# A nanobody against a bacterial DUF1801 domain: what the site asks for

The site on this target poses a mixed chemical problem. A tryptophan offers a broad greasy surface, but a lysine sits right beside it and arginines lie further out, with exposed backbone and small polar side chains in between. A binder has to cover the hydrophobic parts, answer the positive charges, and satisfy the polar groups it buries. The target is a DUF1801 domain-containing protein from Bacteria, and the binder is a nanobody that reaches it mainly through its three CDR loops. Everything here about structure and binding was computed, not measured in an experiment. Residues are numbered sequentially along each chain as shown.

Target sequence: MVALTHGSKSEIQAIRSLILGADPSISEGIKWNAPSFRTTEYFATTNLREKNGVGVVLHLGAKVREIPPGGMTIDDPEKLLQWLAKDRAALALTDMNDFNAKKAAFLGIIRSWITYV

Starting nanobody: QVQLVESGGGLVQAGGSLRLSCAASGYSISSYNMGWFRQAPGKEREGVAAMDGNDGDALYADSVKGRFTISRDKGKNTVYLQMDSLKPEDTATYYCAAAYGGAGFLGYDHWGQGTQVTVSS

Here is the predicted structure of the unmutated complex.
């Protein structure tokens, strides 16, 4: 709701389309009071409180999951992710130009992330 | 004006229990994600438990999972933290917080004043 009245509406819709298009198993819903995306569990939640644009938090849902020692292995050569914990990372998009520059790398990150879901 | 007021802290022996309360005013707790955080002297504040405001699902830090339970009473507009099997390592100031959006322990921008919990060995 808040996101649709914000100046980042185009970016939010682009993020939605990219995440949903990453794999046929992905669906959307509301989790953590924000638009979110899931396969078997929610793994991505929009961060509408991002200072300069819109953010996405990638996670493994509400429950702690077993992951390999040393954490998740996500190929992120452009360093889009800010890791918040071994199973949680954030990224941010400032505008549509930024989204377009990052979308290929972001898509690859999503596809890798959901293998841990 | 959004206000969060914690209560229920105190001194308790190891193995004991406490229940913290967070009375919210100025908004409905169902409109926000509610969380409990703690900070021990010389340490960074850490998330302890969080609750999705919409469906009530809870997330816990590994260090408290199985011992702490977040819950709420929407009629009293109050969030609780039941703390069982307390350890000296749980000694900290505990804060209630609210976030409009964001996953887990992110996005909290409304904070209470804190309540002290001291667990003696």
């Amino acid at each position: 709701m808040v996101a649709l009245t914000h100046g980042s509406k185009s970016e939010i819709q682009a993020i939605r389309s990219l995440i949903l298009g990453a794999d046929p198993s992905i669906s959307e819903g509301i989790k953590w009071n924000a638009p979110s995306f899931r396969t078997t569990e929610y793994f991505a939640t929009t961060n509408l409180r991002e200072k300069n644009g819109v953010g996405v938090v990638l996670h493994l849902g509400a429950k702690v999951r077993e992951i390999p020692p040393g954490g998740m292995t996500i190929d992120d050569p452009e360093k889009l992710l800010q890791w918040l914990a071994k199973d949680r990372a954030a990224l941010a998009l400032t505008d549509m130009n930024d989204f377009n520059a990052k979308k290929a790398a972001f898509l690859g990150i999503i596809r890798s992330w959901i293998t841990y879901v | 004006q959004v206000q969060l007021v914690e209560s229920g802290g105190g001194l308790v022996q190891a193995g004991g229990s406490l229940r913290l309360s967070c009375a919210a005013s100025g908004y409905s707790i169902s409109s926000y994600n509610m969380g409990w955080f703690r900070q021990a002297p010389g340490k960074e504040r850490e998330g302890v438990a969080a609750m999705d405001g919409n469906d009530g699902d809870a997330l816990y830090a590994d260090s408290v999972k199985g011992r702490f339970t977040i819950s709420r009473d929407k009629g009293k507009n109050t969030v609780y933290l039941q703390m069982d099997s307390l350890k000296p390592e749980d000694t900290a100031t505990y804060y209630c917080a609210a976030a409009y959006g964001g996953a887990g322990f992110l996005g909290y921008d409304h904070w209470g004043q804190g309540t002290q919990v001291t667990v003696s060995s």

In the starting model, CDR1 and CDR2 gathered around the target's Lys31, Trp32 and Asn33. Binder Asp55 and Asp57 formed salt bridges with Lys31, while binder Asn33 and Asp52 hydrogen-bonded to the backbone of Trp32. CDR3 covered the other side: binder Leu106 lay against the target's Val57 and Leu84, and binder Asp109 paired with Arg49. Each swap below was made on the best design so far.

Trial 1. The swap was G104M, in the middle of CDR3, where the glycine only grazed the target's Trp32. The predicted binding outcome for G104M, with the starting design as the point of comparison, was a gain, and the swap was carried forward. Met104 now lay against the target's Trp32, His59 and Arg88. The likely reason is that a flexible, hydrophobic side chain covered surface that glycine, having none, left open.

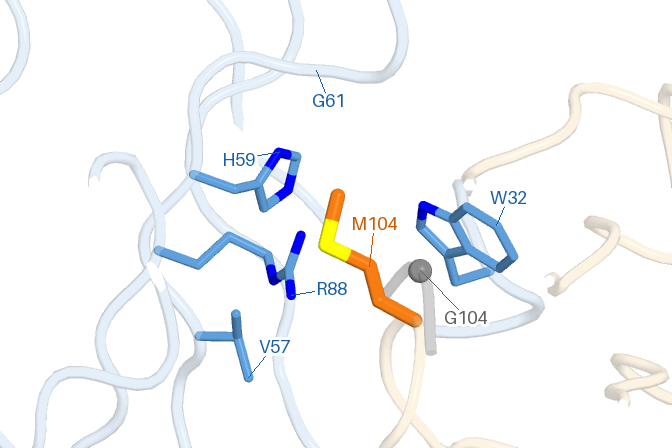
Close-up of G104M with the target's Trp32, Val57, His59, Gly61 and Arg88; the old side chain is gray, the new one orange and the target's residues blue. Each close-up shows one of several predicted models, with close polar atoms joined by dashes; the text counts only contacts that most of the models share.

Trial 2. The swaps were D52Q in CDR2 and G101L in CDR3. Asp52 hydrogen-bonded to the backbone of the target's Trp32 and rested against its side chain; Gly101 shared a backbone-to-backbone hydrogen bond with Leu48. Relative to the best design so far, D52Q/G101L was predicted to bind worse, so it was dropped. Gln52 kept its contacts with Trp32 and also touched Lys31, and Leu101 reached Leu48 and Arg49, but the backbone bond to Leu48 was gone. Glutamine also lacks the negative charge that suits a site next to Lys31, though the pair doesn't show which swap did the harm.

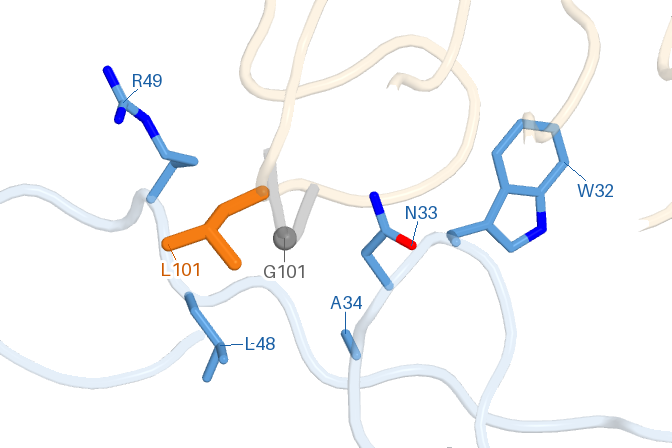
Close-up of G101L with the target's Trp32, Asn33, Ala34, Leu48 and Arg49.

Trial 3. The swap was D109A, near the end of CDR3, where the aspartate formed a salt bridge with the target's Arg49. Incorporating D109A was predicted to reduce affinity, and the best design so far stood. Ala109 made only marginal contact with Arg49, and two contacts elsewhere in CDR3 also disappeared: Tyr100 against the target's Asn33, and the backbone bond from Gly101 to Leu48. The probable cause is the lost charge pairing, since alanine has no charge to offer an arginine.

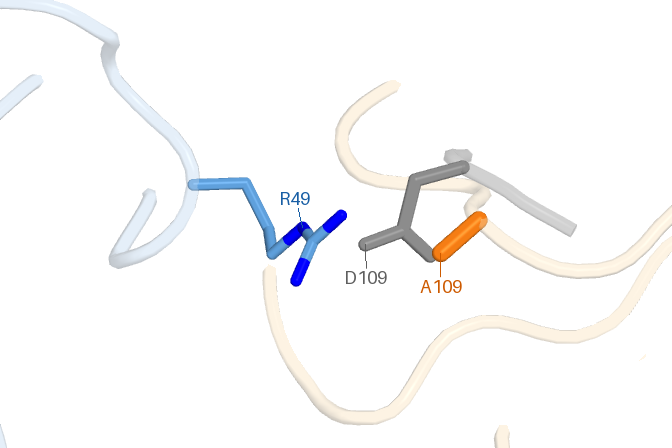
Close-up of D109A with the target's Arg49.

Trial 4. The swaps were L106A and G107A, neighbors in CDR3. Leu106 lay against the target's Asn47 and Val57, while Gly107 came only marginally close to Asn47 and Arg49. Binding of this binder to the target, given L106A/G107A, was predicted to drop, and neither swap was kept. Ala107 gained contact with Arg49, but Ala106 was left just grazing Asn47. The smaller side chain at 106 probably gave up hydrophobic cover, although the two swaps were not separated.

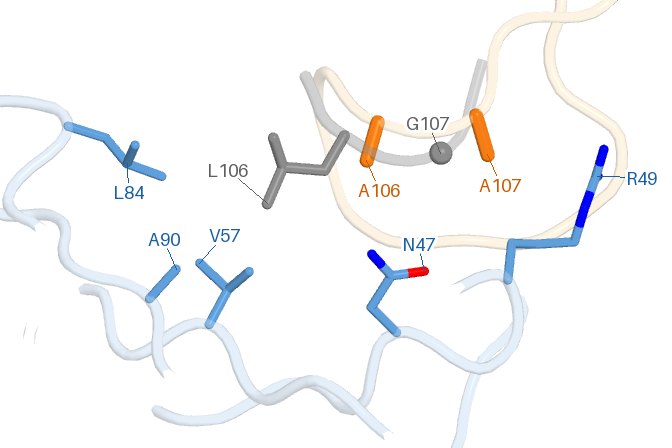
Close-up of L106A/G107A with the target's Asn47, Arg49, Val57, Leu84 and Ala90.

Trial 5. The swap was D52P in CDR2, replacing the aspartate that hydrogen-bonded to the backbone of the target's Trp32 and rested against its side chain. Here's what D52P did to this binder in the prediction: it lowered affinity by a large margin, and the best design so far was unchanged. The model gave no dependable placement for the variant, so its contacts can't be read. Proline's side chain cannot hydrogen-bond, which may be part of the reason.

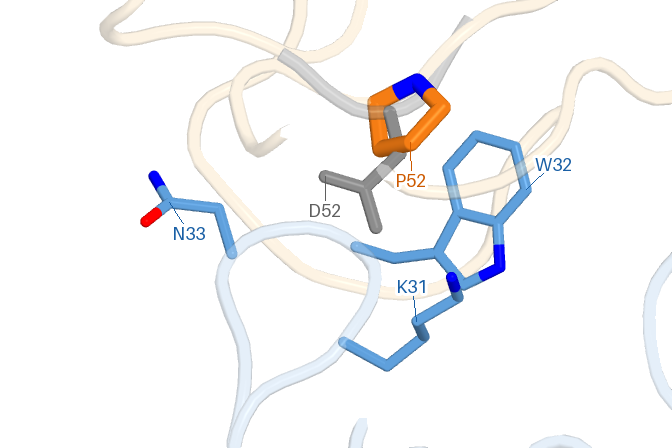
Close-up of D52P, with the variant laid onto the earlier design's pose, and the target's Lys31, Trp32 and Asn33.

Trial 6. The swaps were D55G and L59F, both in CDR2. Asp55 formed a salt bridge with the target's Lys31, and Leu59 touched Trp32 and Arg88. The predicted binding outcome for D55G/L59F, with the best design so far as the point of comparison, was a loss, so neither went forward. Phe59 kept the same two partners, whereas Gly55 had no lasting contact with the target. The missing charge opposite Lys31 is the likelier culprit, but the pair leaves Phe59's share open.

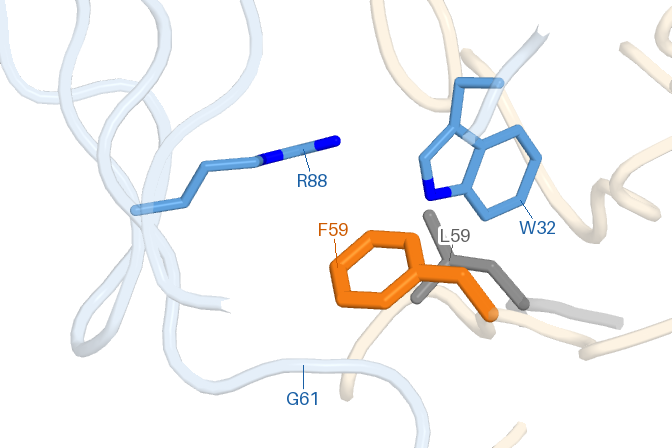
Close-up of L59F with the target's Trp32, Gly61 and Arg88.

Trial 7. The swap was D55E, which kept the negative charge at this CDR2 position and lengthened the side chain that paired with the target's Lys31. Relative to the best design so far, D55E was predicted to bind worse, and the aspartate stayed. Glu55 still formed the salt bridge, and binder Asp52 even gained contact with Lys31. The contacts therefore don't explain the result; the extra length may simply fit less well.

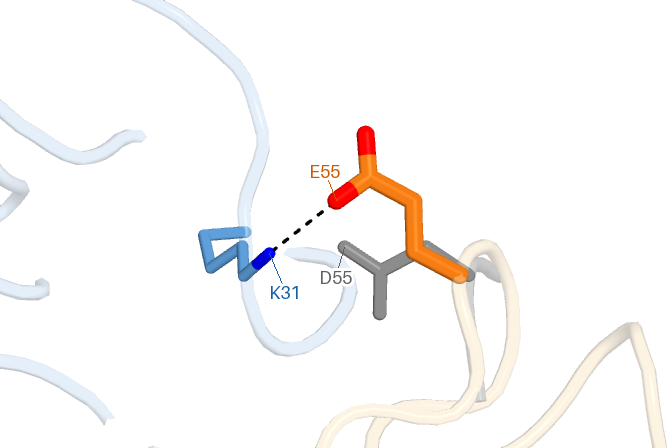
Close-up of D55E with the target's Lys31.

Trial 8. The swap was N33H in CDR1. The asparagine hydrogen-bonded to the backbone of the target's Trp32 and lay against its side chain. Incorporating N33H was predicted to reduce affinity, and it was not adopted. His33 made both of those contacts too. Binder Asp52 picked up a salt bridge with Lys31, while Asp57 lost some of its contact with that lysine. Nothing in these changes accounts clearly for the loss.

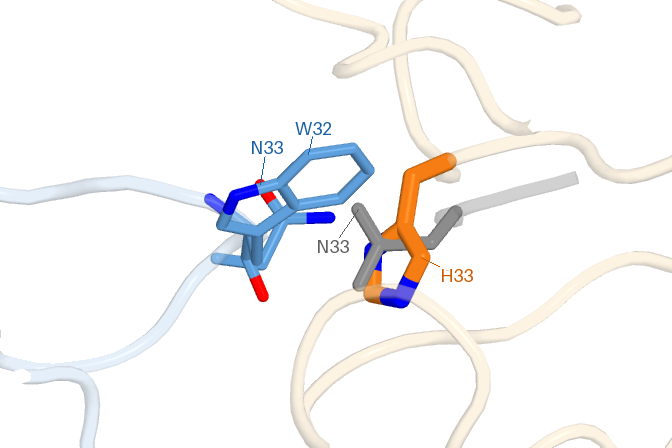
Close-up of N33H with the target's Trp32 and Asn33.

Trial 9. The swap was F105L in CDR3, where the phenylalanine only skirted the target's Arg88. Binding of this binder to the target, given F105L, was predicted to rise, and the leucine was carried forward. Leu105 itself had no more contact than Phe105 had. The changes came elsewhere: binder Asp52 formed a salt bridge with Lys31, and Asp62 hydrogen-bonded to the backbone of Lys86, while Gly101 lost its backbone bond to Leu48. A less bulky side chain may have let the rest of the binder settle better.

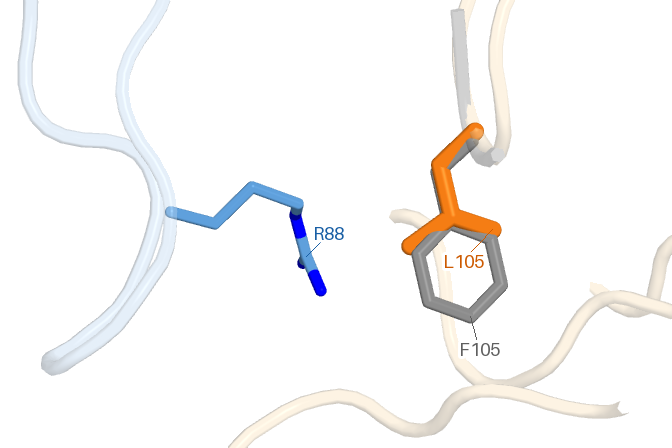
Close-up of F105L with the target's Arg88.

Trial 10. The swaps were L105Y and G107R in CDR3. Leu105 sat at the margin of the target's Arg88, and Gly107 at the margin of Arg49. Here's what L105Y/G107R did to this binder, as predicted: it lowered affinity greatly, and the best design so far held its place. No trustworthy placement emerged, so there are no new contacts to describe. An arginine at 107 would bring positive charge toward Arg49, a plausible problem, but the tyrosine arrived at the same time.

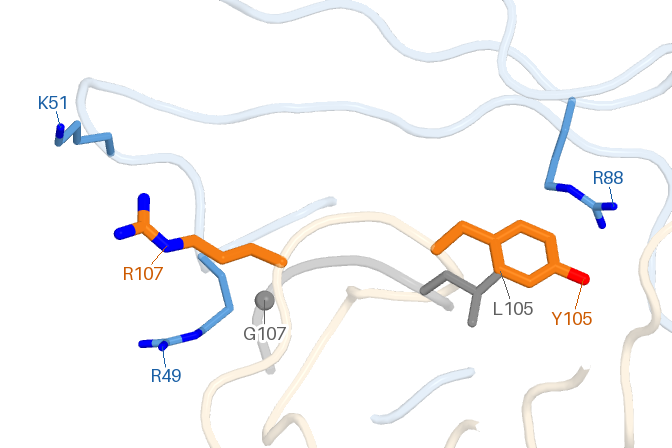
Close-up of L105Y/G107R with the target's Arg49, Lys51 and Arg88.

Trial 11. The swap was D55W in CDR2, again at the aspartate that formed a salt bridge with the target's Lys31. The predicted binding outcome for D55W, with the best design so far as the point of comparison, was a heavy loss, and it was rejected. The modelled complex was too uncertain to show what Trp55 touched. Tryptophan is bulky and carries no negative charge to answer the lysine, which probably counted against it.

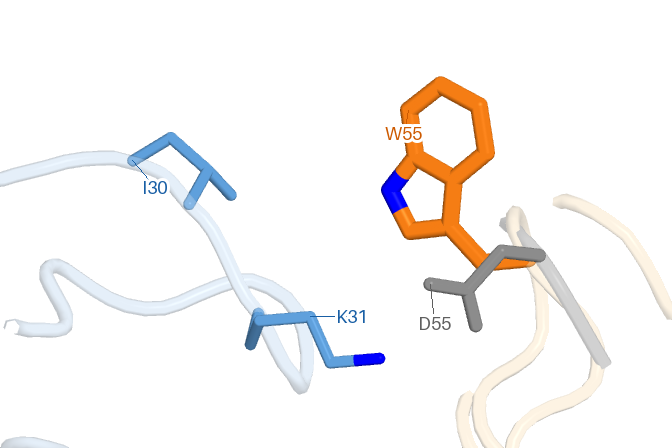
Close-up of D55W, with the variant laid onto the earlier design's pose, and the target's Ile30 and Lys31.

Trial 12. The swaps were G102N and G107T in CDR3. Gly102 was only lightly in contact with the target's Trp32, Asn47 and Arg49, and Gly107 with Arg49. Relative to the best design so far, G102N/G107T was predicted to bind better, and both swaps were carried forward. Asn102's side chain hydrogen-bonded to the backbone of Thr45 and Thr46, and its own backbone bonded to that of Trp32. Thr107 still only brushed Arg49. The polar amide probably suited this stretch of exposed backbone, though the gain belongs to the pair.

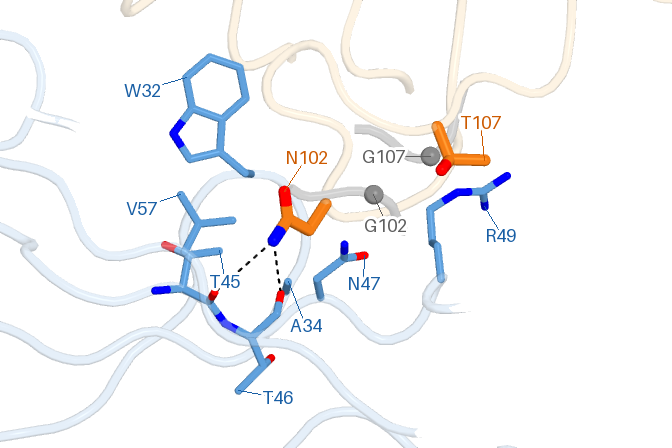
Close-up of G102N/G107T with the target's Trp32, Ala34, Thr45, Thr46, Asn47, Arg49 and Val57.

Trial 13. The swaps were G101Y and A103G in CDR3. Gly101 just reached the target's Trp32 and Asn33, and Ala103 had no lasting contact. Incorporating G101Y/A103G was predicted to boost affinity, and both swaps were kept. Tyr101 settled against the target's Val2, Asn33 and Leu48, and binder Asn54 gained a hydrogen bond to Asn33. Asn102 now hydrogen-bonded to the backbone of Leu48 instead of Thr45. The large aromatic ring probably supplied useful surface, while Gly103 still made no lasting contact; its contribution was not isolated.

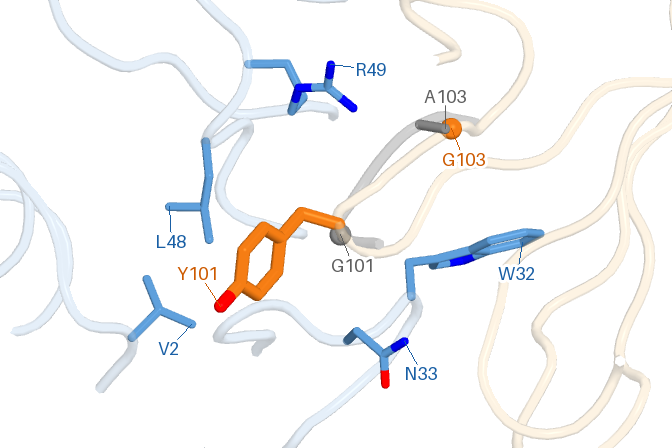
Close-up of G101Y/A103G with the target's Val2, Trp32, Asn33, Leu48 and Arg49.

Trial 14. The swaps were N33Y in CDR1 and L105D in CDR3. Asn33 hydrogen-bonded to the backbone of the target's Trp32 and lay against its side chain, while Leu105 merely skimmed Arg88. Binding of this binder to the target, given N33Y/L105D, was predicted to drop steeply, and the best design so far remained. The variant had no reliable modelled placement. Tyrosine is larger than asparagine and lacks its amide, which may have mattered, but the two swaps can't be told apart.

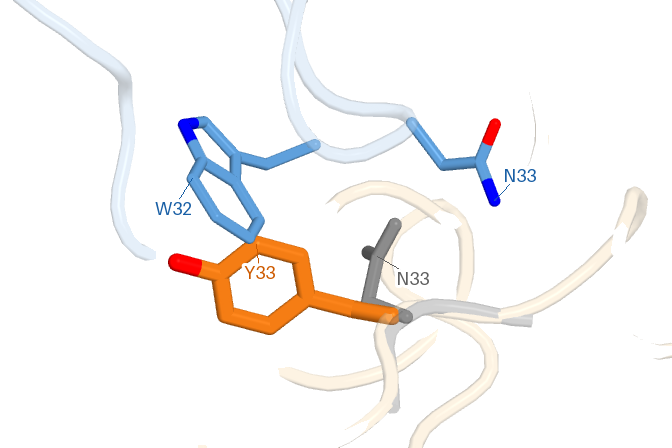
Close-up of N33Y, with the variant laid onto the earlier design's pose, and the target's Trp32 and Asn33.

Trial 15. The swap was L105Y on its own, at the CDR3 position that sat beside the target's Arg88 with little contact. Here's what L105Y did to this binder in the prediction: it lowered affinity by a wide margin, and the leucine stayed. Tyr105 did gain contact with Arg88, but binder Leu59 lost its own contact there and Leu106 came away from Leu84. The added bulk probably disturbed its neighbors at a cost greater than the new contact was worth.

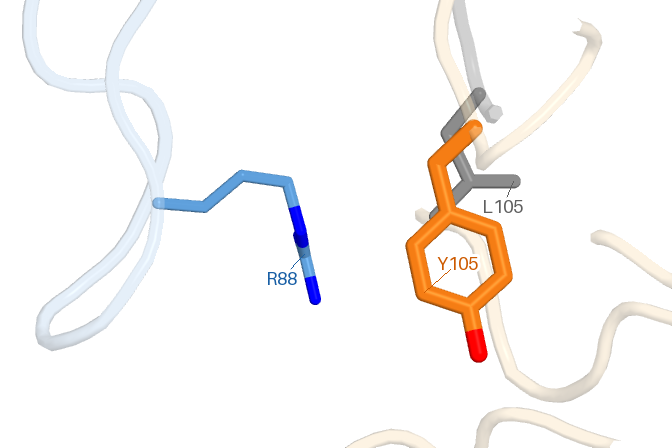
Close-up of L105Y with the target's Arg88.

Trial 16. The swap was L59I in CDR2, where the leucine touched the target's Trp32 and Arg88. The predicted binding outcome for L59I, with the best design so far as the point of comparison, was a wash, so the leucine was retained. Ile59 met the same two residues. The two side chains are equal in size and similarly hydrophobic, which fits the result.

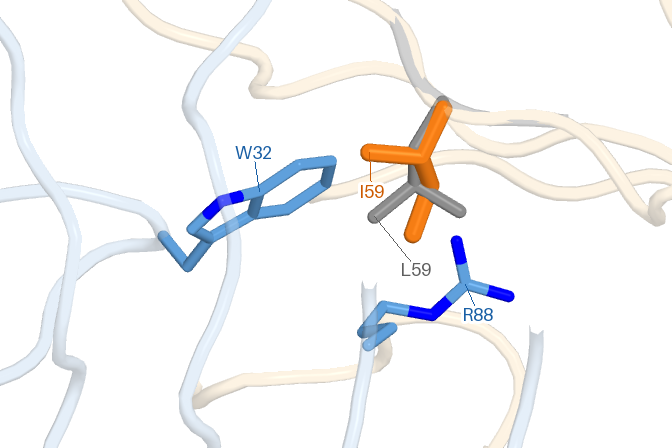
Close-up of L59I with the target's Trp32 and Arg88.

Trial 17. The swap was D55H in CDR2, once more replacing a partner of the target's Lys31. Relative to the best design so far, D55H was predicted to bind far worse, and it was not kept. The model reached no firm placement, so His55's contacts are unknown. Histidine cannot offer the lysine a negative charge, the likeliest reason for the loss.

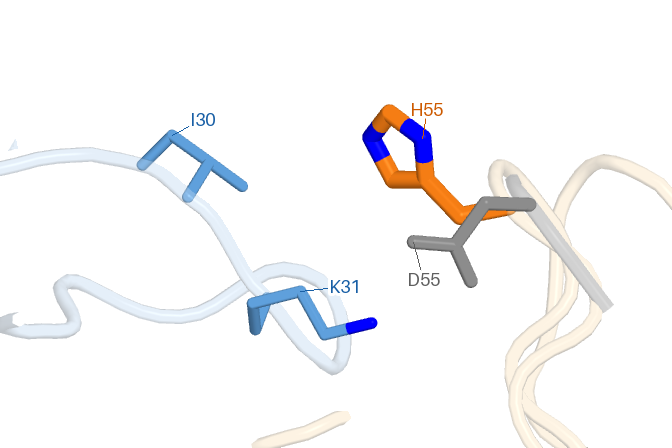
Close-up of D55H, with the variant laid onto the earlier design's pose, and the target's Ile30 and Lys31.

The best design overall was the one from Trial 13. It carries G101Y, G102N, A103G, G104M, F105L and G107T, all in CDR3, and was predicted to bind far better than the starting design.

Final nanobody: QVQLVESGGGLVQAGGSLRLSCAASGYSISSYNMGWFRQAPGKEREGVAAMDGNDGDALYADSVKGRFTISRDKGKNTVYLQMDSLKPEDTATYYCAAAYYNGMLLTYDHWGQGTQVTVSS

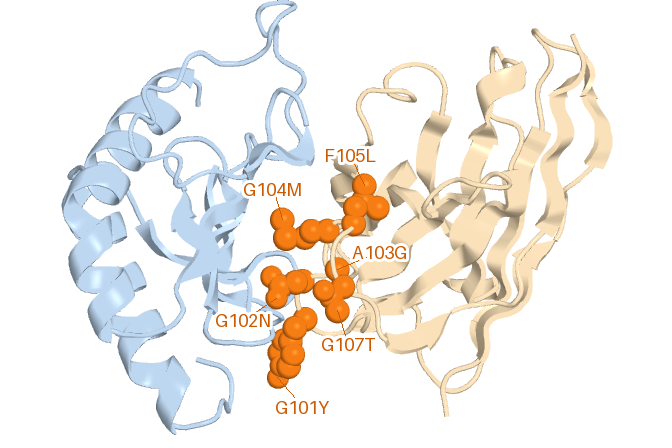
The whole final complex, with the target pale blue, the binder pale orange, and the side chains that differ from the start shown as orange spheres.

What this target wants, as far as the predictions go, is negative charge at its lysine, hydrophobic cover beside it, and a CDR3 that can satisfy exposed backbone. Position 55 was the most thoroughly tested: aspartate was favored over glutamate, tryptophan and histidine, and the pair containing glycine also lost. Since glutamate kept the salt bridge and still fell short, charge alone does not seem to be enough. Aspartate is also favored at 52, where proline was predicted to be very costly and glutamine lost as part of a pair, and at 109, where alanine gave up the salt bridge to the target's Arg49. In CDR1, asparagine at 33 is the safer choice: histidine lost alone, and tyrosine lost in a pair.

Among the hydrophobic positions, 59 accepted leucine or isoleucine about equally, while phenylalanine there was never tested alone. Methionine at 104 was favored over glycine. Leucine at 106 looks worth keeping, though its alanine variant came with a second swap. At 105 the predictions favor leucine over phenylalanine and warn strongly against tyrosine; contact with Arg88 is not a goal in itself there.

Tyrosine at 101 and asparagine at 102 made broad new contacts in the final model, but each arrived with a partner, glycine at 103 and threonine at 107, so their separate worth is unsettled. The predictions advise against replacing Asp55, which faces the target's Lys31, against adding bulk at 105, and against judging a swap by its contacts alone.